# Reading a nanobody interface on KdsC

A proline in the target's arginine-rich tail lies against three side chains of the starting nanobody. The target is the bacterial enzyme 3-deoxy-D-manno-octulosonate 8-phosphate phosphatase, KdsC. All structures and binding changes here are computed predictions, not experimental observations.

Target: MTRTSVRTGRKLTAAALKRRLRSIRFLSLDVDGVLTDGGLYYGDNGTVARKFNVQDGVGIKRVLALGVEVAFVSAGTTQSIHHRARTLGVRHVLSGVADKHAEVEKLCRKLGVPLAAVAHVGDDLNDLPLLKAVGLPLAVPNAVPEARASAHYVTRRSGGEGAVREVCDLLAAGGNRGPRPNHRPGRDGDDG

Starting nanobody: QLQLVESGGGLVQPGGSLRLSCEASGFTVSDYYMGWYRQAPGKQRELVAYITPSGYTFYADSVKGRFTISRDNAKNTVYLQMNSLRPEDTAIYYCAKVRFEGIGLKADYWGKGTPVTVSS

Co-folded model of the target and the binder:
């Protein structure tokens, strides 16, 4: 029974990870299994509740302040996702999505952010198309083997236990991420 | 139809203040990167400040600490508060809807501009 290992040879070196992190402008986050441990509380009155981690909230606020855009991306539809986003200042909530890749790509196109500048943290099979498309695919240790194999980095902390805080701390170490003025605004027709 | 209409420019003495407004129609300002640019006579248009959907703000070094970009989402309007104005701030000021290009910004759409003159 040898498990198929997620080999460190397919993961980014520390130097390559640092370089990739500096180019990230958009953090895409799965909710269940990433911002949570994947547990749901079903109440007798039909309510469904989630437990979010406070450390993740601090991390998310920090990267927002550094100019990183953040999205919550979920197949789930319940209001706890929207409430959590609102309290943190996360303006992009993609809930009830069937195709995470298509919806994240659409939002990024609207903003002009290439998928090469996107980090996605996922845990399950429905994350695979997006993980394969983004510039920095990330997984949590509690993710299915396929998601971990597709990731360039697997967090040390589990979903719901500070995995997102860990990612945010890595992003913040590279400093300010806001777009830089580099420009020729009167030259828009230069390239034809 | 996209439209950006700047207002609030004028003549002001050095050390004075002005508040520029940019009212948008045809899109929601909080969904996009929004910027203020300026063009002095004989110079290229330059970025002054921008604000992102998440509310992150950036300022050119020449205006940092004196200018503040903000927005009012209910009015679909972006503002530039300009304090401690100097003669070198004299320019036509343009509002722009902008997007990423590489590590920087490219304007998708420009307003018509509002002139600011700082002189005694």
């Amino acid at each position: 029974m040898t498990r198929t290992s997620v080999r460190t040879g397919r993961k980014l070196t520390a130097a390559a990870l640092k370089r990739r992190l500096r180019s990230i402008r958009f953090l895409s986050l799965d909710v269940d299994g990433v911002l949570t441990d994947g547990g749901l509380y079903y109440g007798d009155n039909g309510t469904v509740a989630r437990k979010f981690n406070v450390q993740d909230g601090v991390g998310i606020k920090r990267v927002l302040a550094l100019g990183v855009e953040v999205a919550f991306v979920s197949a789930g539809t319940t209001q706890s996702i929207h409430h959590r986003a609102r309290t943190l200042g996360v303006r992009h909530v993609l809930s009830g999505v069937a195709d995470k890749h298509a919806e994240v790509e659409k939002l990024c196109r609207k903003l002009g952010v290439p998928l090469a500048a996107v980090a996605h943290v996922g845990d399950d099979l429905n994350d695979l198309p997006l993980l394969k498309a983004v510039g920095l695919p990330l997984a949590v240790p509690n993710a299915v083997p396929e998601a971990r194999a597709s990731a360039h980095y697997v967090t040390r902390r589990s979903g719901g236990e500070g995995a997102v805080r860990e990612v945010c701390d890595l992003l913040a170490a590279g400093g300010n991420r806001g777009p830089r003025p580099n420009h020729r605004p009167g030259r828009d027709g230069d390239d034809g | 139809q996209l439209q950006l209409v700047e207002s609030g420019g004028g003549l002001v003495q050095p050390g004075g203040s002005l508040r520029l407004s940019c009212e948008a129609s045809g899109f929601t300002v909080s969904d996009y990167y929004m910027g203020w640019y300026r063009q002095a006579p004989g110079k290229q248009r330059e970025l002054v400040a921008y604000i992102t959907p998440s509310g992150y703000t950036f300022y050119a070094d020449s205006v940092k600490g004196r200018f503040t970009i903000s927005r009012d989402n209910a009015k679909n309007t972006v503002y530039l508060q300009m304090n401690s104005l100097r003669p070198e701030d004299t320019a036509i000021y343009y509002c722009a809807k902008v997007r990423f290009e590489g590590i920087g910004l490219k304007a998708d759409y420009w307003g018509k501009g509002t002139p600011v003159t700082v002189s005694s």

That proline is target P179, and its partners are binder Y50, F100 and L105. Numbering is sequential along each chain, with no antibody scheme. Each step makes swaps in the current lead, the best binder so far.

## Step 1: S30N/D31N/G104E

In CDR1, S30 hydrogen-bonds to target R91 and D31 forms a salt bridge with target K110. In CDR3, G104 grazes the target's tail. If S30N/D31N/G104E is the only difference, does binding remain the same?

No, it is predicted to fall sharply, and no reliable pose emerges. Neutralizing D31 may contribute, but the swaps are not separated.

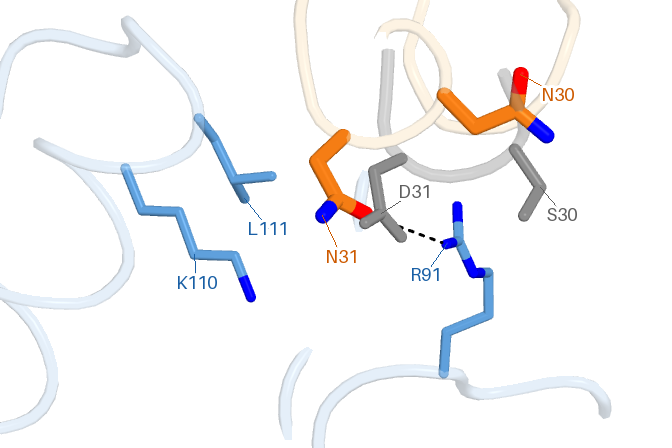
D31N and S30N appear with old side chains gray, new ones orange, and target R91, K110 and L111 blue. In every panel, a dashed line is a polar contact in that particular model; the text goes by what most predictions agree on, which may be fewer bonds.

## Step 2: P53K/I103Q/K106N

P53 in CDR2 rests on target E69 and H92, its backbone bonded to target R91. In CDR3, I103 shares a backbone hydrogen bond with target R180, and K106 meets target D188. Is P53K/I103Q/K106N an improvement?

No, it is a large predicted setback, with no dependable pose. Lysine may sit badly near the positive target R91, though any of the swaps could be responsible.

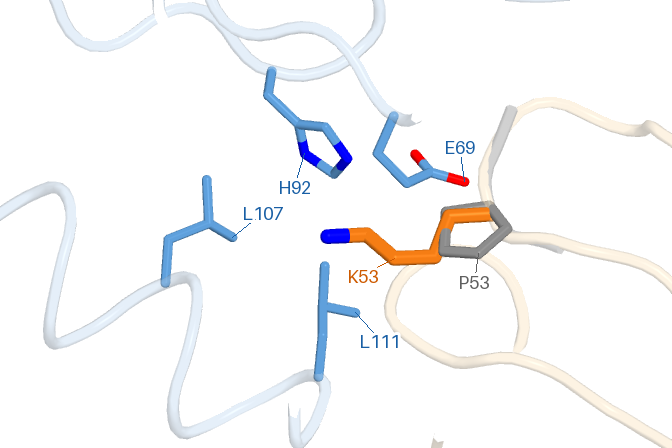
P53K is overlaid on the earlier pose beside target E69, H92 and L111.

## Step 3: Y32H/P53K/F100Y

Y32 in CDR1 leans on target K110, and P53 on target E69 and H92. F100 in CDR3 nestles among target R25, G112, V113 and P179. How is binding affected by Y32H/P53K/F100Y?

Very negatively, the model predicts, and placement is uncertain. Sharing P53K with step 2 makes that swap a suspect without isolating it.

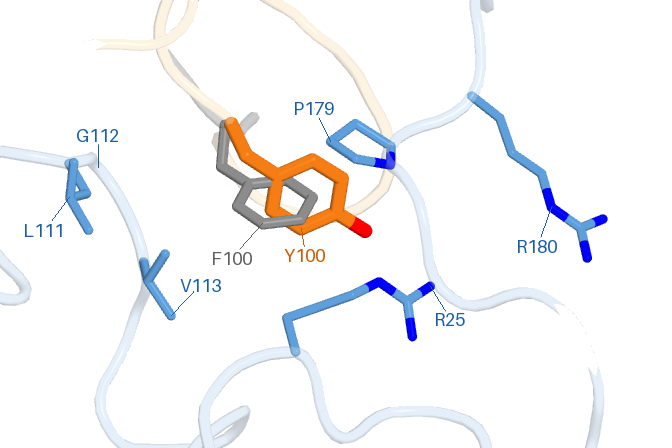
F100Y is overlaid on the earlier pose among target R25, G112, V113 and P179.

## Step 4: G104P

G104 only brushes target P179, R180 and N182. If the current lead acquires G104P, which way does binding move?

Downward, by prediction, with no convincing pose. Proline restricts the backbone and may block a CDR3 shape that glycine allows.

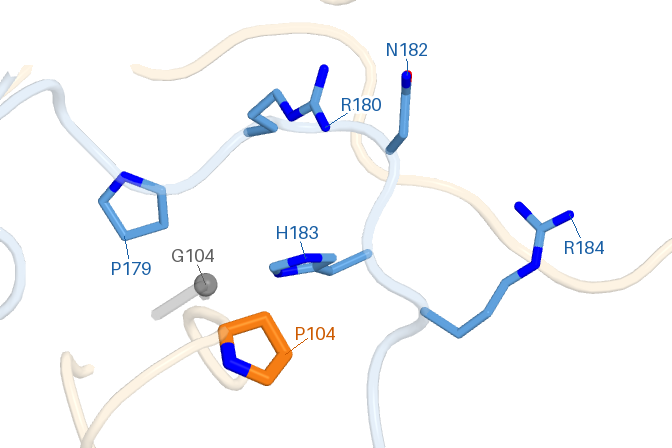
G104P is shown near target P179, R180 and N182.

## Step 5: F100W

The F100 ring contacts target R25, G112, V113 and P179, while its backbone bonds to target L111. Is F100W tolerated without loss of affinity?

Yes, and predicted affinity improves greatly, making this the current lead. W100 keeps those contacts and adds target R177 and G178, so the larger ring probably fills the site better. Binder G102 gains a backbone hydrogen bond to target R25, although D31 loses its bridge to target K110 and Y56 its bond to target N176.

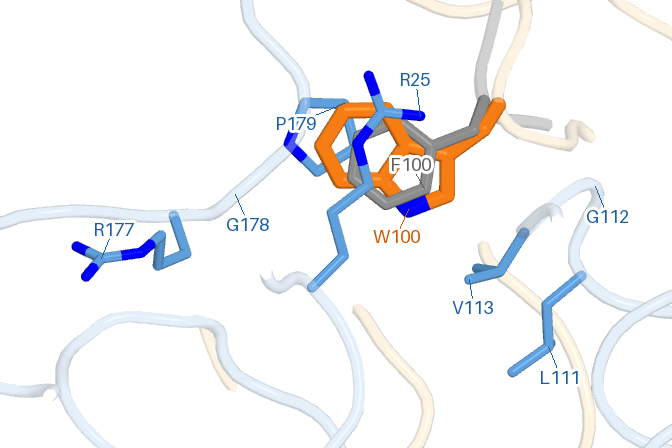
F100W sits among target R25, V113, R177, G178 and P179.

## Step 6: P53E/Y56M/E101Y

In CDR2, P53 touches target E69 and H92, and Y56 covers target A65, L66, G67 and G178. E101 in CDR3 skims target G192. Does P53E/Y56M/E101Y cost any binding?

Yes, much predicted binding is lost, and the pose is unresolved. Repulsion between binder E53 and target E69 is plausible, as is the loss of Y56's broad ring.

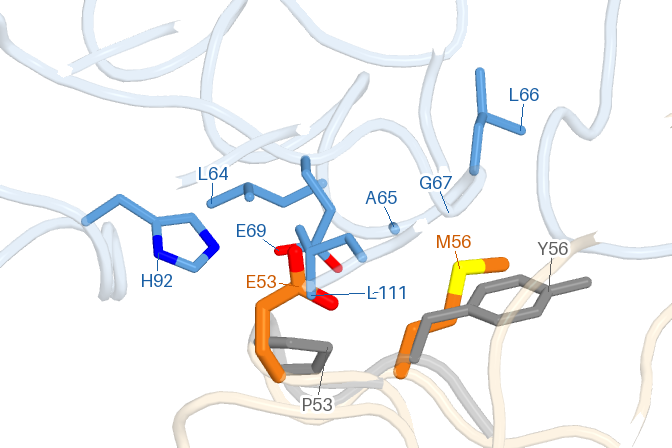
Y56M and P53E are overlaid on the earlier pose by target A65, L66, G67, E69 and H92.

## Step 7: D31Y/Y32R/Y50H

D31 now pairs with target R91, and Y32 touches target K110. Y50 in CDR2 lies against target P179 and hydrogen-bonds to its backbone. With D31Y/Y32R/Y50H as the only difference, does binding stay the same?

No, it is expected to decrease. In a shifted pose, Y31 meets target K110 and R32 meets target L111, while H50 has no stable partner. The new packing apparently cannot replace a salt bridge and Y50's hold on the tail.

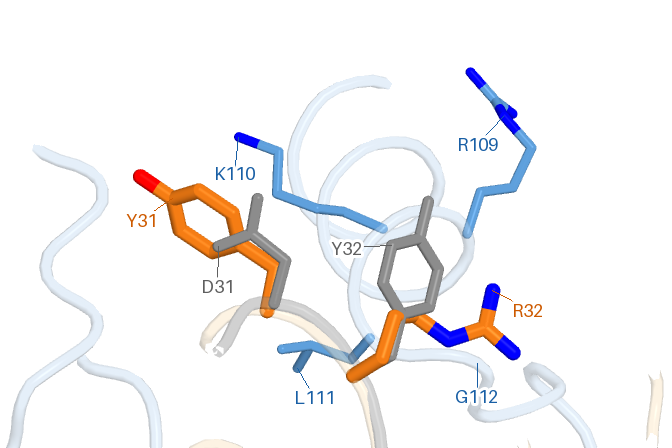
Y32R and D31Y appear near target K110 and L111, with the old binder overlaid on the new pose.

## Step 8: Y33F

Y33 in CDR1 rests against target L111 and P179. Does Y33F improve on the current lead?

No, modelled binding is far worse, without a trustworthy pose. Only a hydroxyl is removed, which suggests that it matters, but the packing contacts do not explain why.

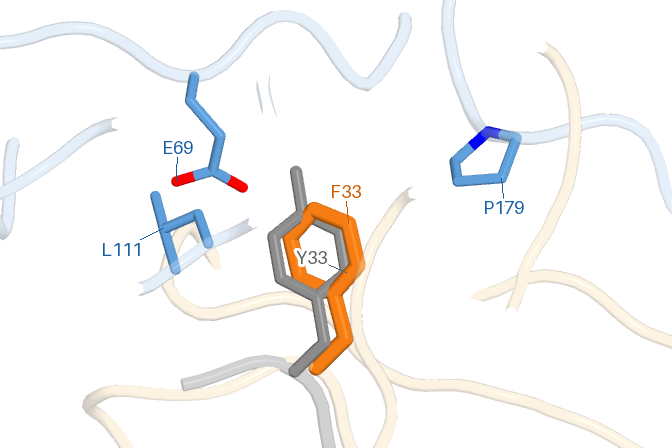
Y33F is shown with target E69, L111 and P179.

## Step 9: F58L

F58 in CDR2 lies against target P181. How does F58L affect binding?

Negatively, by a wide predicted margin. L58 still reaches target P181, but the pose shifts: Y33 leaves target P179, and I103 loses its backbone bond to target R180. D31 regains its bridge to target K110. In this setting, leucine may support the tail less well than a flat ring.

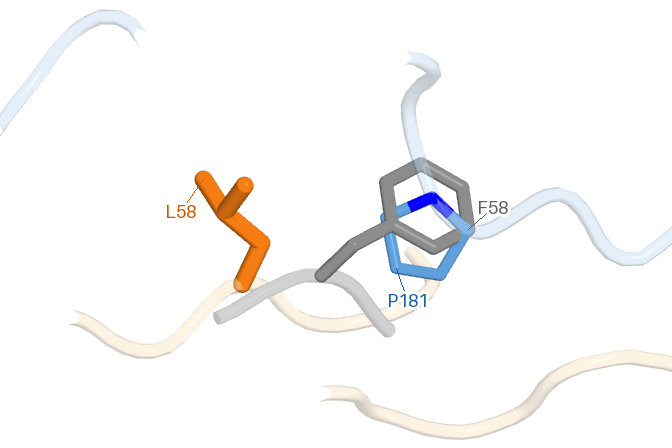
F58L is shown beside target P181.

## Step 10: E101R

E101 makes only glancing contact with target G192. If the current lead acquires E101R, which direction does binding take?

Upward, the model predicts, and E101R joins F100W in the current lead. R101 has no lasting contact to explain the gain. A positive charge may simply suit the acidic end of the target's tail.

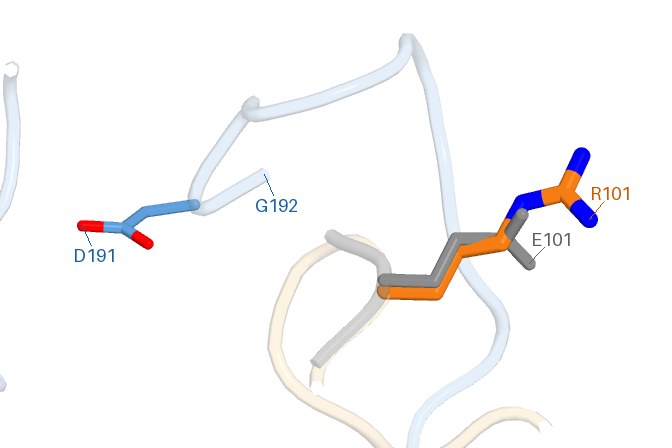
E101R is shown near target D191 and G192.

## Step 11: G104D

G104 lightly touches target P179 and R180. Is G104D tolerated without loss of affinity?

No, predicted affinity drops steeply. D104 hydrogen-bonds to target H183 but sits near the like charge of target D188. I103 loses its backbone bond to target R180, and W100 leaves target G178. In this pose, repulsion and lost contacts probably outweigh the new bond.

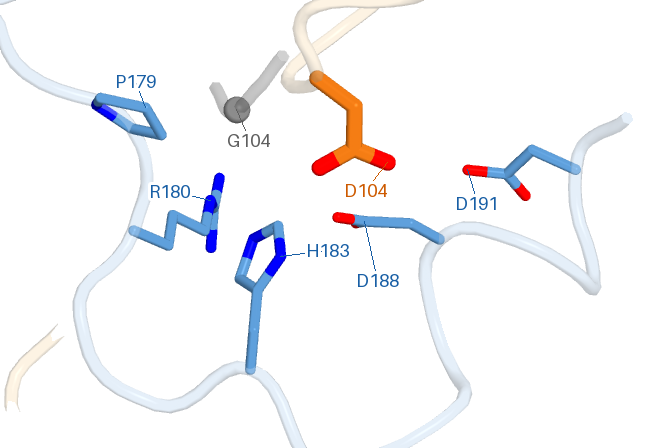
G104D appears with target R180, H183 and D188.

## Step 12: F58L alongside R101

F58 still rests on target P181 in the current lead, which now carries R101. Does F58L cost anything here?

Yes, the computed loss is again large. L58 touches target R180 and P181, and CDR1 gains polar contacts, yet I103 loses its backbone bond to target R180. That loss recurs in steps 9, 11 and 12, suggesting that this arrangement of the tail relies on the bond.

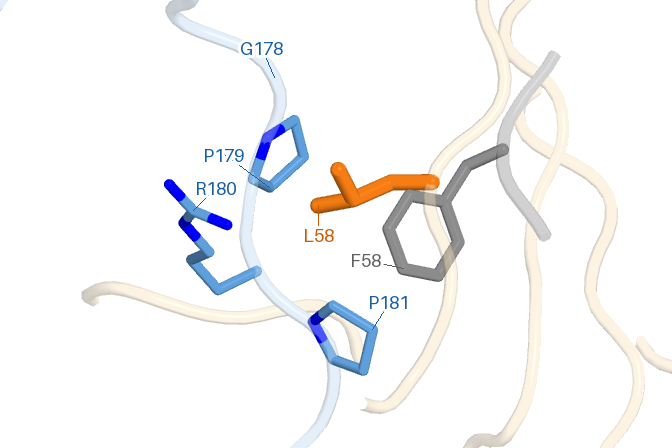
F58L appears with target P179, R180 and P181.

## Step 13: T57G/F58L/G104D

T57 in CDR2 has no regular target partner, F58 meets target P181, and G104 grazes target P179 and R180. If T57G/F58L/G104D is the only difference, does binding remain the same?

No, it is predicted to rise greatly, and all three swaps enter the current lead. The pose shifts, placing L58 against target L66, G67, N176, R177 and G178. D104 forms a salt bridge with target R187, and D31 with target K110, while Y33 leaves target L111 and P179.

Two swaps that hurt separately thus find new partners. Glycine's flexibility at binder position 57 may permit the rearrangement, but T57G is never tested alone, so credit belongs to the combination.

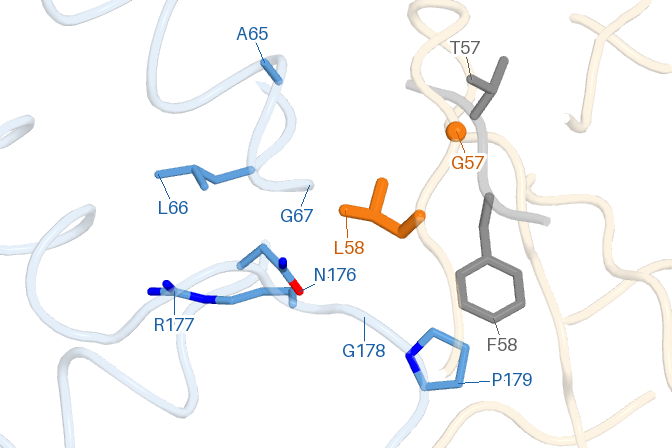
F58L and T57G are shown with target L66, G67, N176, R177 and G178.

## Step 14: S30R/Y32H/Y50F

The S30 backbone bonds to target R91, and Y32 touches target K110. Y50 lies along target R177, G178 and P179, hydrogen-bonding to the arginine's backbone. Is S30R/Y32H/Y50F an improvement?

No, it is predicted to be on par, so the current lead stays. R30 keeps the backbone bond and rests against target R91 despite their like charges, while H32 only skims target K110. F50 keeps the packing without the hydrogen bond, hinting that the ring matters more than the hydroxyl, though opposing effects could cancel.

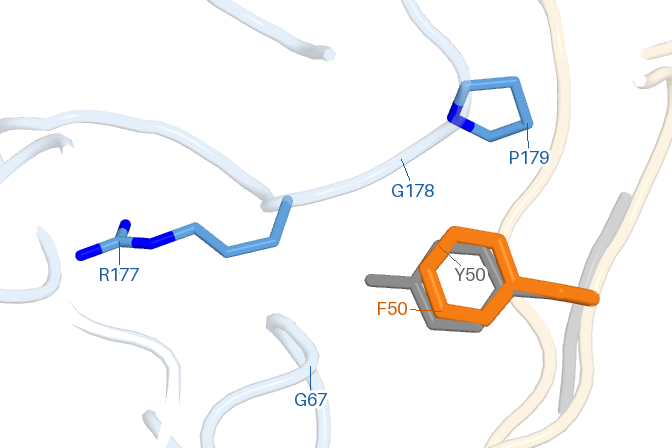
Y50F is shown beside target R177, G178 and P179.

## Step 15: Y50N/V98F/W100Y

Y50 holds target R177 through P179, and V98 in CDR3 brushes target L111. W100 contacts target R25 and V113, with a backbone bond to target G112. How is binding affected by Y50N/V98F/W100Y?

Negatively, according to the prediction. The pose moves, N50 scarcely reaches the tail, and F98 finds no consistent partner. Y100 keeps the packing partners but loses the backbone bond. Smaller side chains at binder positions 50 and 100 are a likely, unisolated cause.

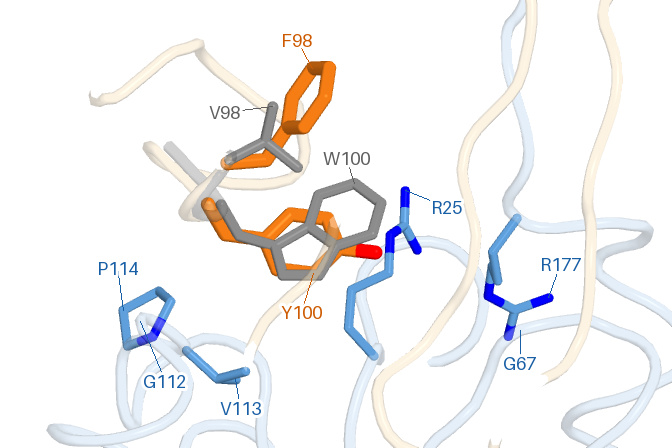
W100Y and V98F appear with target R25, G112 and V113.

## What this target wants

The best design comes from step 13 and carries T57G/F58L/F100W/E101R/G104D. It is predicted to bind far better than the start, with a confidently modelled interface.

Final nanobody: QLQLVESGGGLVQPGGSLRLSCEASGFTVSDYYMGWYRQAPGKQRELVAYITPSGYGLYADSVKGRFTISRDNAKNTVYLQMNSLRPEDTAIYYCAKVRWRGIDLKADYWGKGTPVTVSS

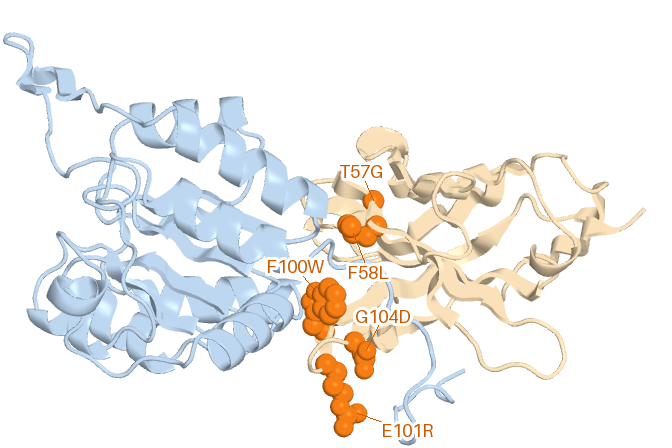
The final complex shows the target in pale blue and the binder in pale orange, with changed side chains as orange spheres.

The predictions favor tryptophan at binder position 100, against target R25 and V113, and an aromatic ring at 50 along target R177 through P179. They prefer tyrosine to phenylalanine at binder position 33, and arginine to glutamate at 101. Binder D31 supplies an acid for target R91 and K110. In CDR2, P53 and the hydrogen-bonding S54 meet target E69, while Y56 covers target L64 and A65, though none of these is tested alone.

Binder L58 and D104 are favored together with G57, where the leucine finds a broad packing surface and the aspartate reaches target R187. The predictions argue against either F58L or G104D alone, against proline at 104 and, less certainly, against a charged residue at 53.